The surface this nanobody covers is a stretch of helix, together with a nearby strand and loop, on a protein annotated as superoxide dismutase from a Roseiflexaceae bacterium. The sequence may represent just one domain. All structures and outcomes here are computed, so statements about binding describe predicted interface quality that no experiment has checked.

Target sequence: MKVLIIARLRAEATAERIAPHIRAQAAAVWHTYKSNQLREMYYWANENKPGGAVLVYETGTVEAARDLAQSLPIAQAELVDVEVYVLEPYLNVEALFAASGEPINA

Starting nanobody: QVQLQESGGGLVQAGGSLRLSCKASGISLKGIFVTWYRQAPGKERELVALILSKRFSMTVDSVKGRFTISRDNVQNTVYLEMNNLKPEDTAVYYCNADDLRRDVEYWGQGTQVTVSS

Predicted starting complex, target first:
Amino acid sequence: MKVLIIARLRAEATAERIAPHIRAQAAAVWHTYKSNQLREMYYWANENKPGGAVLVYETGTVEAARDLAQSLPIAQAELVDVEVYVLEPYLNVEALFAASGEPINA
Amino acid sequence: QVQLQESGGGLVQAGGSLRLSCKASGISLKGIFVTWYRQAPGKERELVALILSKRFSMTVDSVKGRFTISRDNVQNTVYLEMNNLKPEDTAVYYCNADDLRRDVEYWGQGTQVTVSS
């Protein structure tokens, strides 16, 4: 299953508190890429303020993805709040192409 | 063969501005996190700013709103734009690039910034 993690920087996540964890964080993230569990990762920011990171995991359970995200150094240092969402594919685009004269039955 | 070269330091009056550059050769800074540090005489080296991506950077509270870090991947250069400089900003400024793939950190030789009252 595909699981979205939104990690939001907490107010106490200053540059001084983030910086010591960056090396260990990058190494831990790399290990999850190598194991094919982490599929995508991005920083997000509004135009003038960093917000945090977005992670997309492929795991067997939601709890497995949550545990991977919470094991990261920045999460262990309590510098982010973690939100967890199960992702489903957006299949309604296929219905637009199926509308070329074919009936859609339930 | 990897080198980081800081430039743009100098003597400036309080309230003035400087733009520091950290130009890399022998390595692409794309995908590498770059950090600015400074060290004043008789003090420990301290973090100033870090950049993790084009739009994701952080500065320490003492320079927040005055310093901006940015990256130009085409020029292979990281900048530190320093505005409203204060005498307490006087230090040697160093850039650091951390290449986790090779488990190597690179440091520049530093550039002196002196802010007179």
């Amino acid at each position: 299953m595909k699981v979205l993690i939104i990690a939001r920087l907490r107010a106490e996540a200053t540059a001084e508190r983030i910086a010591p964890h960056i090396r260990a964080q990058a190494a831990a993230v790399w290990h999850t890429y190598k194991s094919n569990q982490l599929r995508e990762m991005y920083y997000w920011a509004n135009e003038n303020k960093p917000g945090g990171a977005v992670l997309v995991y492929e795991t067997g359970t939601v709890e497995a993805a949550r545990d991977l995200a919470q094991s990261l150094p920045i999460a262990q240092a309590e510098l982010v709040d973690v939100e967890v969402y199960v992702l489903e594919p957006y299949l309604n685009v296929e219905a637009l192409f199926a509308a070329s004269g074919e009936p859609i039955n339930a | 063969q990897v080198q980081l070269q800081e430039s743009g330091g100098g003597l400036v009056q309080a309230g003035g501005s400087l733009r520091l550059s950290c130009k890399a050769s022998g390595i692409s800074l794309k995908g590498i996190f770059v950090t600015w540090y400074r060290q004043a005489p008789g003090k420990e080296r301290e973090l100033v700013a870090l950049i993790l991506s084009k739009r994701f950077s952080m500065t320490v509270d003492s320079v927040k709103g005055r310093f901006t870090i940015s990256r130009d991947n085409v020029q292979n250069t990281v900048y530190l734009e320093m505005n409203n400089l204060k005498p307490e900003d006087t230090a040697v400024y160093y850039c650091n690039a951390d290449d986790l793939r090779r488990d190597v950190e690179y440091w520049g030789q530093g550039t002196q910034v002196t802010v007179s009252s």

Residues are numbered sequentially along each chain, without an antibody numbering scheme. At the start, the binder's CDR2 lays L50, L52, F56 and M58 across the target's helix, strand residue Y43 and loop residue P50. Binder F33 in CDR1 and L100 in CDR3 meet the helix around target A26, while binder D98 and D103 form salt bridges with target R23. Framework residues L47 and V60 touch target A15 and E16. Each round makes substitutions in the parent, the best design so far, and is judged against it.

Round 1 makes L52P and S53M in CDR2, and the predicted outcome is a large loss in engagement of the target. Binder L52 lies against target I22 and Y43, whereas proline keeps only Y43. M53 sits closer against Y43 than serine does, but binder L50 leaves target A19. Proline may distort the loop, though the methionine could be equally responsible.

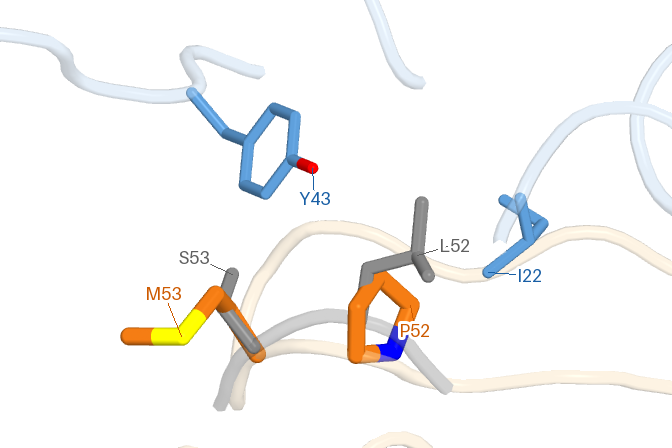
L52P and S53M near target I22 and Y43, with old side chains in gray, new ones in orange and target residues in blue. The close-ups each come from a single predicted structure, whose polar contacts are dashed; the text counts only contacts that most of the models share.

Round 2 combines S53F with L100E, giving a weaker predicted binder than the parent. F53 spreads over target Y43, W44 and A45, but binder L52 loses target I22. E100 keeps the leucine's contact with target A26 and gives up R23, forming no salt bridge despite the opposite charges. A bigger footprint at one position need not mean a better interface.

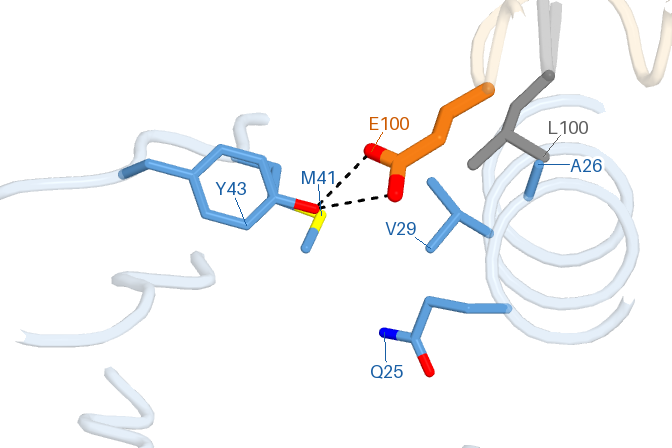
L100E near target Q25, A26, V29, M41 and Y43, with the old binder laid onto the new pose.

In round 3, L100W in CDR3 is expected to raise affinity. Leucine touches target R23 and A26, while tryptophan extends along the helix to cover A26, A27 and W30. Alanines leave room for a broad ring, so the gain plausibly comes from burying more nonpolar surface. This design becomes the parent.

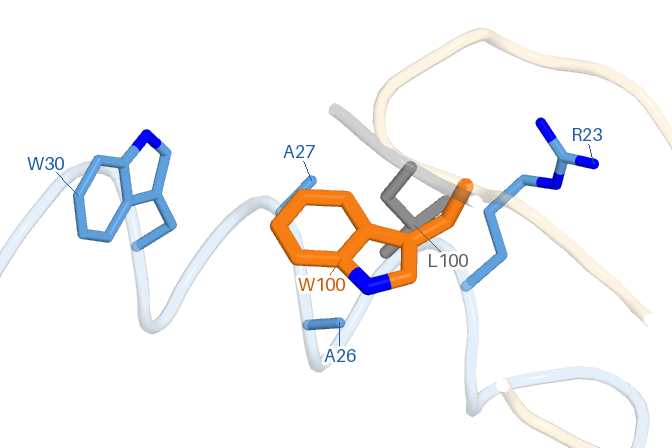
L100W with target R23, A26, A27 and W30.

Round 4 introduces S57I in CDR2 and R101A in CDR3, and modelled binding moves upward. Position 57 only grazes target P50 with either side chain, and position 101 has no lasting contact before or after. The one change elsewhere is that binder L47 loses target E16, so the contacts do not explain the gain. Both substitutions carry forward.

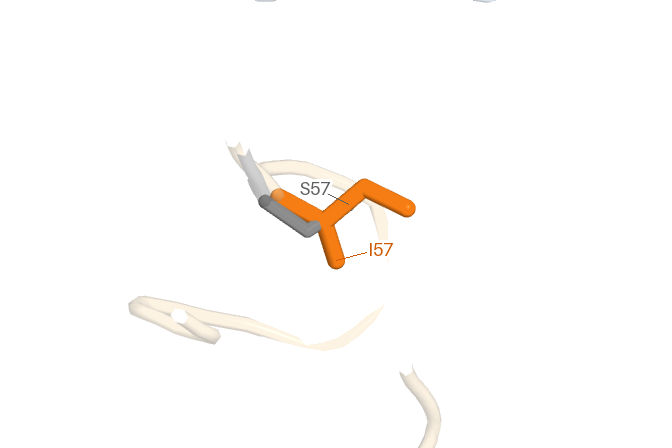
S57I, with no target residue close enough to be drawn.

Carrying S53M alone in round 5, the binder is predicted to attach much less firmly. Serine and methionine both rest on target Y43 here, and the changes appear farther away. Binder F33 loses target A26, the salt bridge from binder D98 to target R23 breaks, and binder W100 trades target A27 for I22 and a backbone hydrogen bond to R23. The longer side chain seems to unsettle this parent's fit on the helix.

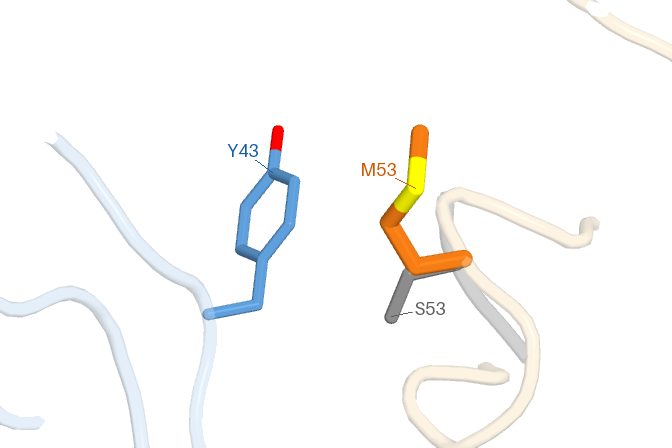
S53M beside target Y43.

Round 6 makes L50E and L52M, and the computed result is a large loss. In the parent, both leucines touch target I22, with L50 also on A19 and L52 on Y43. The variant has no reliable docked position. Burying a carboxylate against nonpolar side chains is a likely cost, although L50E is not tested alone.

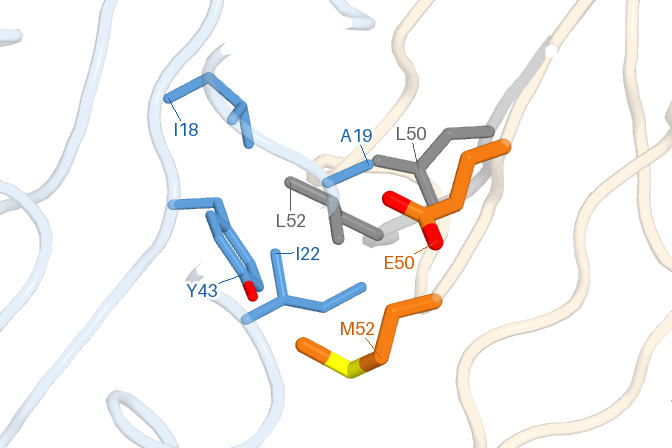
L50E and L52M near target I18, A19, I22 and Y43, with the variant laid onto the earlier design's pose.

With F56N in round 7, the predicted binder is comparable to the parent. The phenylalanine contacts target L9, Y43, P50 and G52. Asparagine keeps Y43 and P50 and adds hydrogen bonds to the backbone of target W44 and G51, while binder L52 loses target I22. The polar bonds may repay the lost packing. A tie leaves the parent in place.

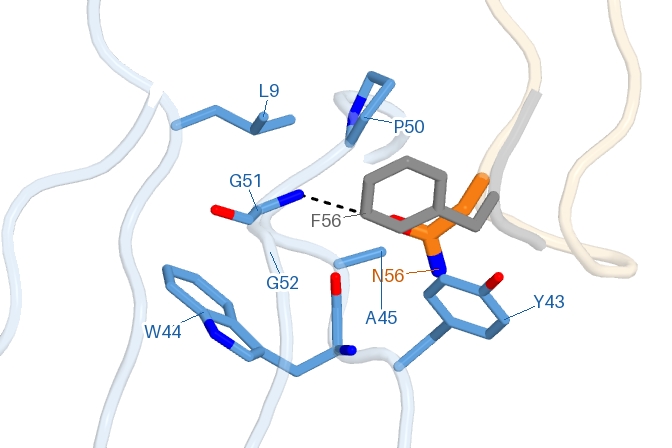
F56N among target L9, Y43, W44, A45, P50, G51 and G52.

In round 8, F33H and D103N together are expected to leave affinity about where it is. Histidine keeps the phenylalanine's contact with target I22 but not with A26. At position 103, a neutral hydrogen bond to target R23 replaces the salt bridge. That charge appears dispensable here, perhaps because R23 still has a polar partner.

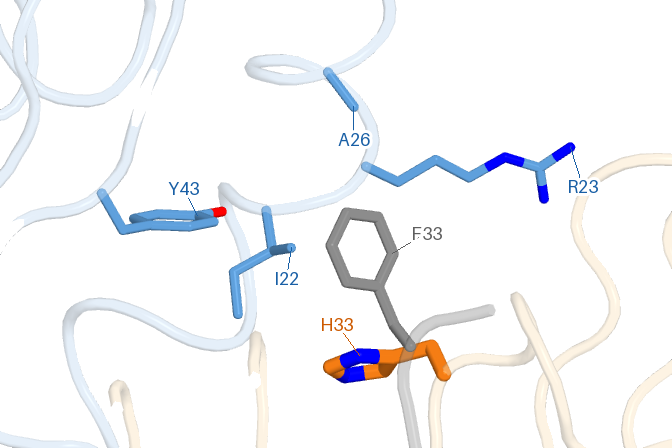
F33H near target I22, R23, A26 and Y43.

Round 9 pairs F56T with M58R, and predicted binding drops sharply. The parent's F56 covers the target around Y43 and P50, and its M58 lies on target T14, A15 and I18. The variant finds no dependable pose. Shrinking one nonpolar side chain while charging its neighbour probably removes too much hydrophobic contact, but their shares cannot be separated.

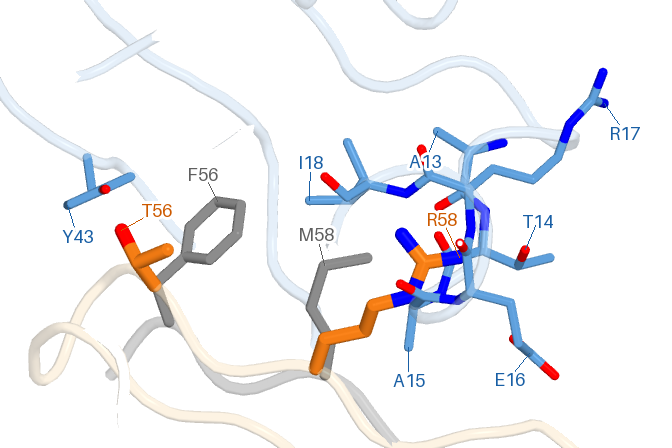
F56T and M58R near target A13 through I18 and Y43, with the variant laid onto the earlier design's pose.

Carrying F56L and E105Q in round 10, the binder is expected to hold less firmly. Leucine keeps target Y43 and P50 but loses L9 and G52, and it cannot offer the hydrogen bonds that asparagine makes. Binder F33 and L52 also slip off target A26 and I22, respectively, though binder V104 gains a backbone hydrogen bond to R23. CDR3 position 105 only brushes target R23 either way, making F56L the likelier cause.

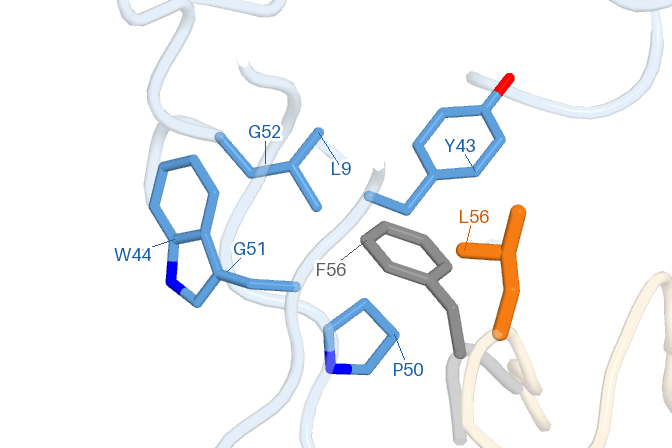
F56L among target L9, Y43, W44, P50, G51 and G52.

Round 11 makes F33N and V104P, with essentially no change in predicted engagement. Like histidine, asparagine at 33 retains target I22 and drops A26. CDR3 position 104 stays at the fringe of target R23, and binder D103 gains a backbone hydrogen bond to that arginine. Together with round 8, this suggests that position 33 does not need a large ring.

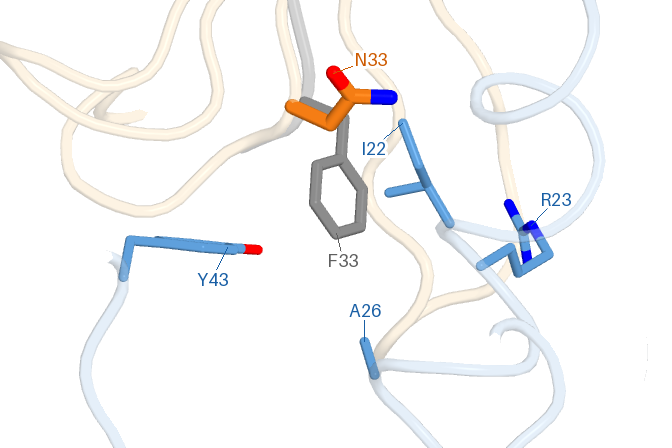
F33N near target I22, R23, A26 and Y43.

Round 12 combines F56L with D98L, yielding a far weaker predicted binder. The substitutions remove the ring that lies on target Y43 and P50 and a carboxylate that pairs with target R23, and no trustworthy pose remains. The drop exceeds that of round 10, which hints that binder D98 matters in this parent, although the accompanying substitutions differ.

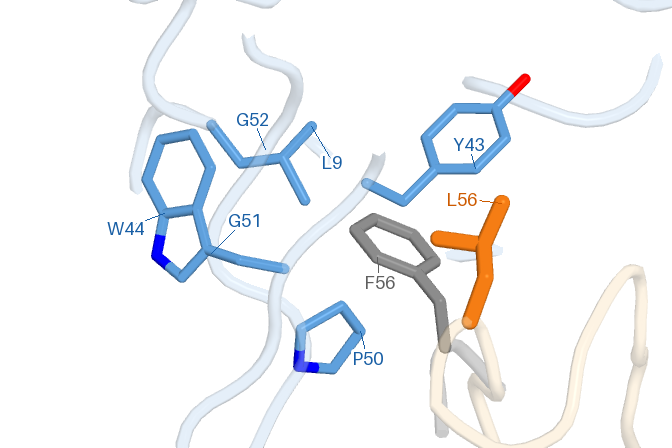
F56L near target L9, Y43, W44, P50, G51 and G52.

In round 13, F33L and S53M are expected to raise affinity. Surprisingly, neither new side chain keeps a steady contact, whereas the parent's F33 touches target I22 and A26 and its S53 touches Y43. Instead, the binder shifts. Its L52 leaves target I22 and Y43, and its L50 leaves A19. In exchange, binder F56 reaches target I22, R55 makes a backbone hydrogen bond to Y43, and L47 regains E16.

S53M alone is strongly unfavorable in this same parent, so its effect depends on position 33. Perhaps the smaller leucine lets the binder settle into an arrangement that accommodates the methionine, but F33L is never tested alone. The pair carries forward, and its shifted pose is now the reference.

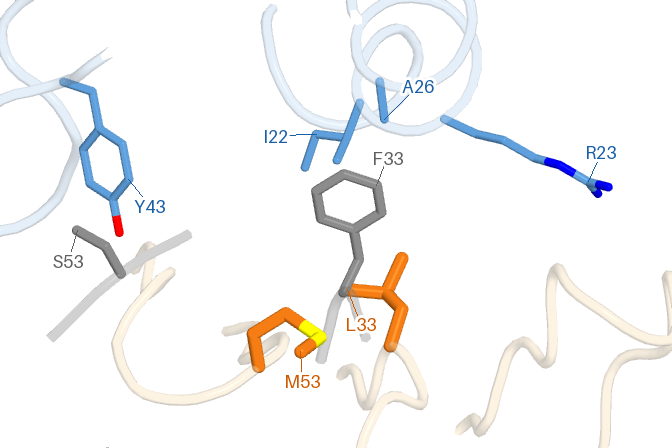
F33L and S53M near target I22, R23, A26 and Y43.

Round 14 introduces G31D and W100F, and modelled binding moves downward. CDR1 position 31 stays clear of the target. F100 preserves the tryptophan's packing on target I22 and R23 and its backbone hydrogen bond to R23, but falls short of A26. Binder K64 also loses its packing on target E47. The smaller ring is a plausible cause, though replacing a glycine could alter CDR1.

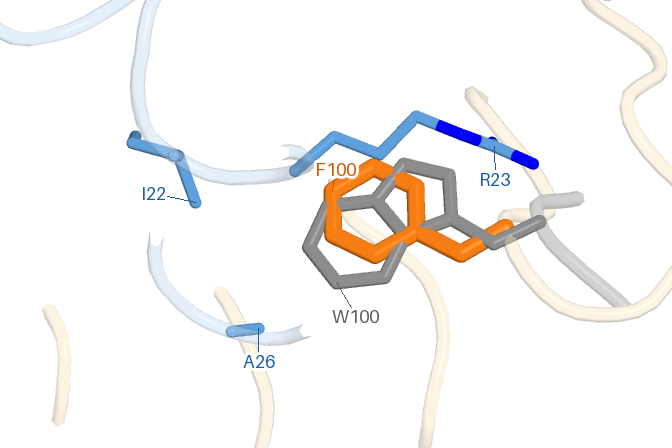
W100F with target I22, R23 and A26.

Carrying T59Y in round 15, the binder is predicted to attach less firmly. In the parent, CDR2 residue T59 hydrogen-bonds to target N48, including a backbone-to-backbone link. Tyrosine loses these bonds and merely skims target A15. Binder L47 also comes off target A15 and E16, and binder M58 off K49. The bulky ring probably prevents the close approach that backbone pairing requires.

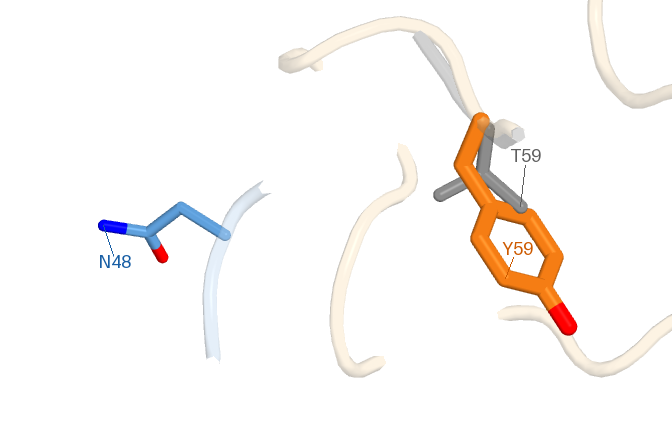
T59Y beside target N48.

Round 16 makes I57L, and the computed outcome is about even. Both isomers sit at the edge of the target's loop, scarcely touching N48, K49 and P50. With so little contact, moving the side chain's branch point has little to affect, and the parent keeps I57.

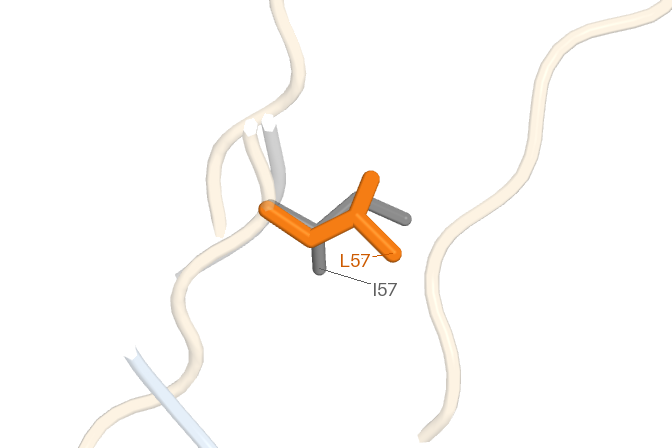
I57L, with no target residue near enough to be drawn.

With F56L and W100F, round 17 gives a much weaker predicted binder. L56 holds target I22 and P50 but loses Y43, and F100 again misses target A26. Binder L50 regains target A19, while binder M58 loses it and L47 leaves A15 and E16. Trimming both aromatic residues seems to loosen the interface well beyond the substituted positions.

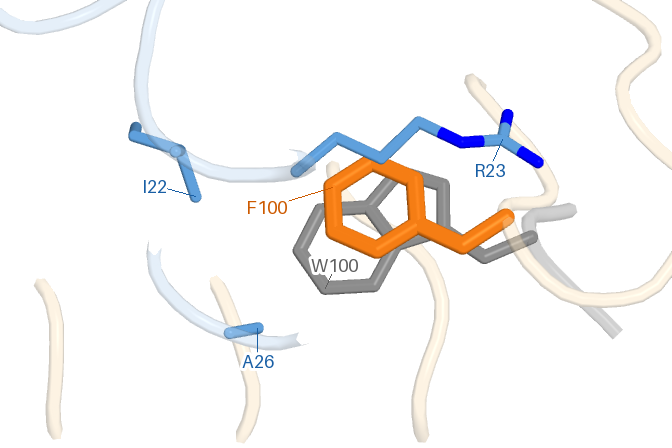
W100F near target I22, R23 and A26.

In round 18, W100Q is expected to lower affinity greatly. The tryptophan covers target I22, R23 and A26, and with glutamine the binder has no convincing pose. A flexible, polar side chain presumably cannot replace that broad nonpolar face. As a lone substitution, this is direct evidence that the modelled interface relies on W100.

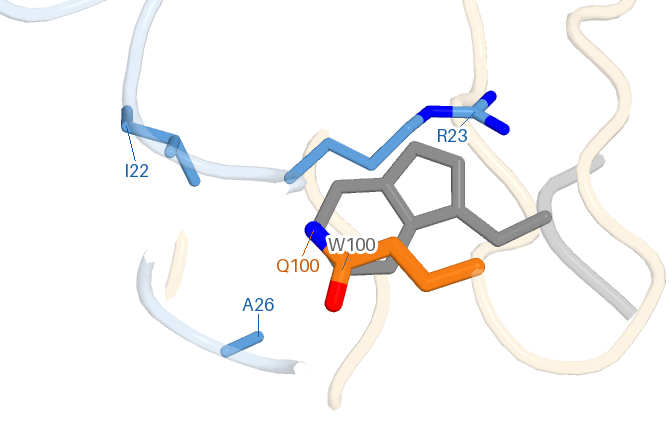
W100Q near target I22, R23 and A26.

Round 19 pairs L50M with F56V, and predicted binding falls steeply. Methionine keeps the leucine's contact with target I22, but valine sustains none of the phenylalanine's contacts with target I22, Y43 and P50. Binder R55 exchanges its backbone hydrogen bond to Y43 for packing, and binder L47 leaves target A15 and E16. The short valine is the likelier cause, though it is not isolated.

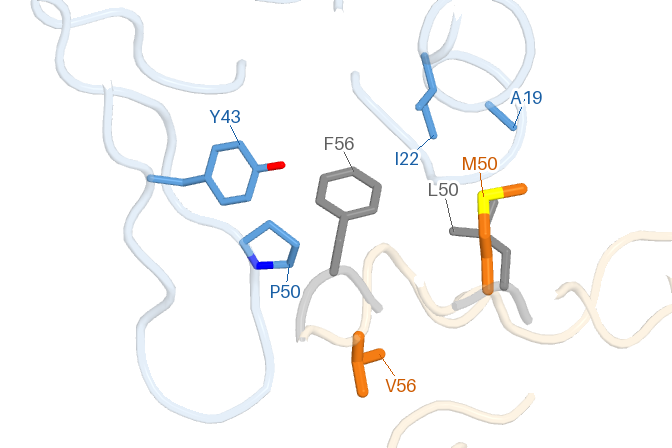
F56V and L50M near target A19, I22, Y43 and P50.

The best design overall is the one from round 13, carrying F33L, S53M, S57I, L100W and R101A. It has a confidently modelled interface and is predicted to bind far better than the starting nanobody.

Final sequence: QVQLQESGGGLVQAGGSLRLSCKASGISLKGILVTWYRQAPGKERELVALILMKRFIMTVDSVKGRFTISRDNVQNTVYLEMNNLKPEDTAVYYCNADDWARDVEYWGQGTQVTVSS

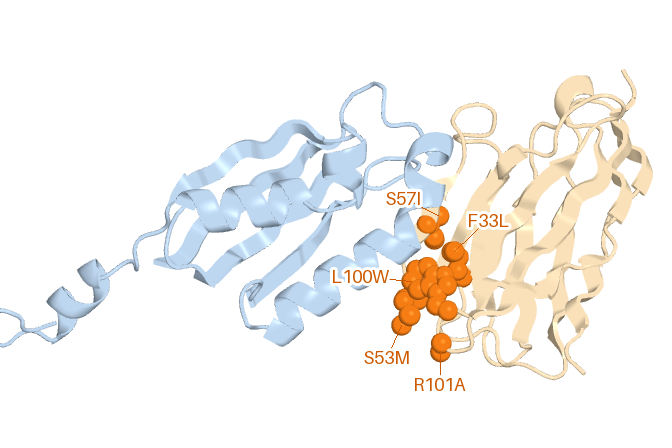
The whole final complex, with the target in pale blue, the binder in pale orange and side chains that differ from the start as orange spheres.

For this target, the predictions favor broad nonpolar coverage of the helix, supported by polar contacts at the edges. Binder position 100 does best with tryptophan, lying over target I22, R23 and A26. Phenylalanine at 56 spans target I22, Y43 and P50. Asparagine matches it in the earlier pose, apparently through hydrogen bonds, but every variant with leucine, valine or threonine there fares worse, always alongside another substitution. Binder L47, L50, M58 and V60 complete the nonpolar cover between target A15 and I22.

At the target's loop, the models favor keeping the compact T59 against N48, along with the binder's D61 hydrogen bond to N48 and its K64 salt bridge to E47. Binder R55 makes a backbone hydrogen bond to target Y43, and D103 supplies a polar partner for target R23. The changes to avoid are a smaller or polar side chain at 100, a bulky ring at 59 and, more tentatively, charges at 50 or 58. Positions with little direct contact still deserve care: the predictions favor I57 and A101 as a pair, and M53 only when L33 accompanies it.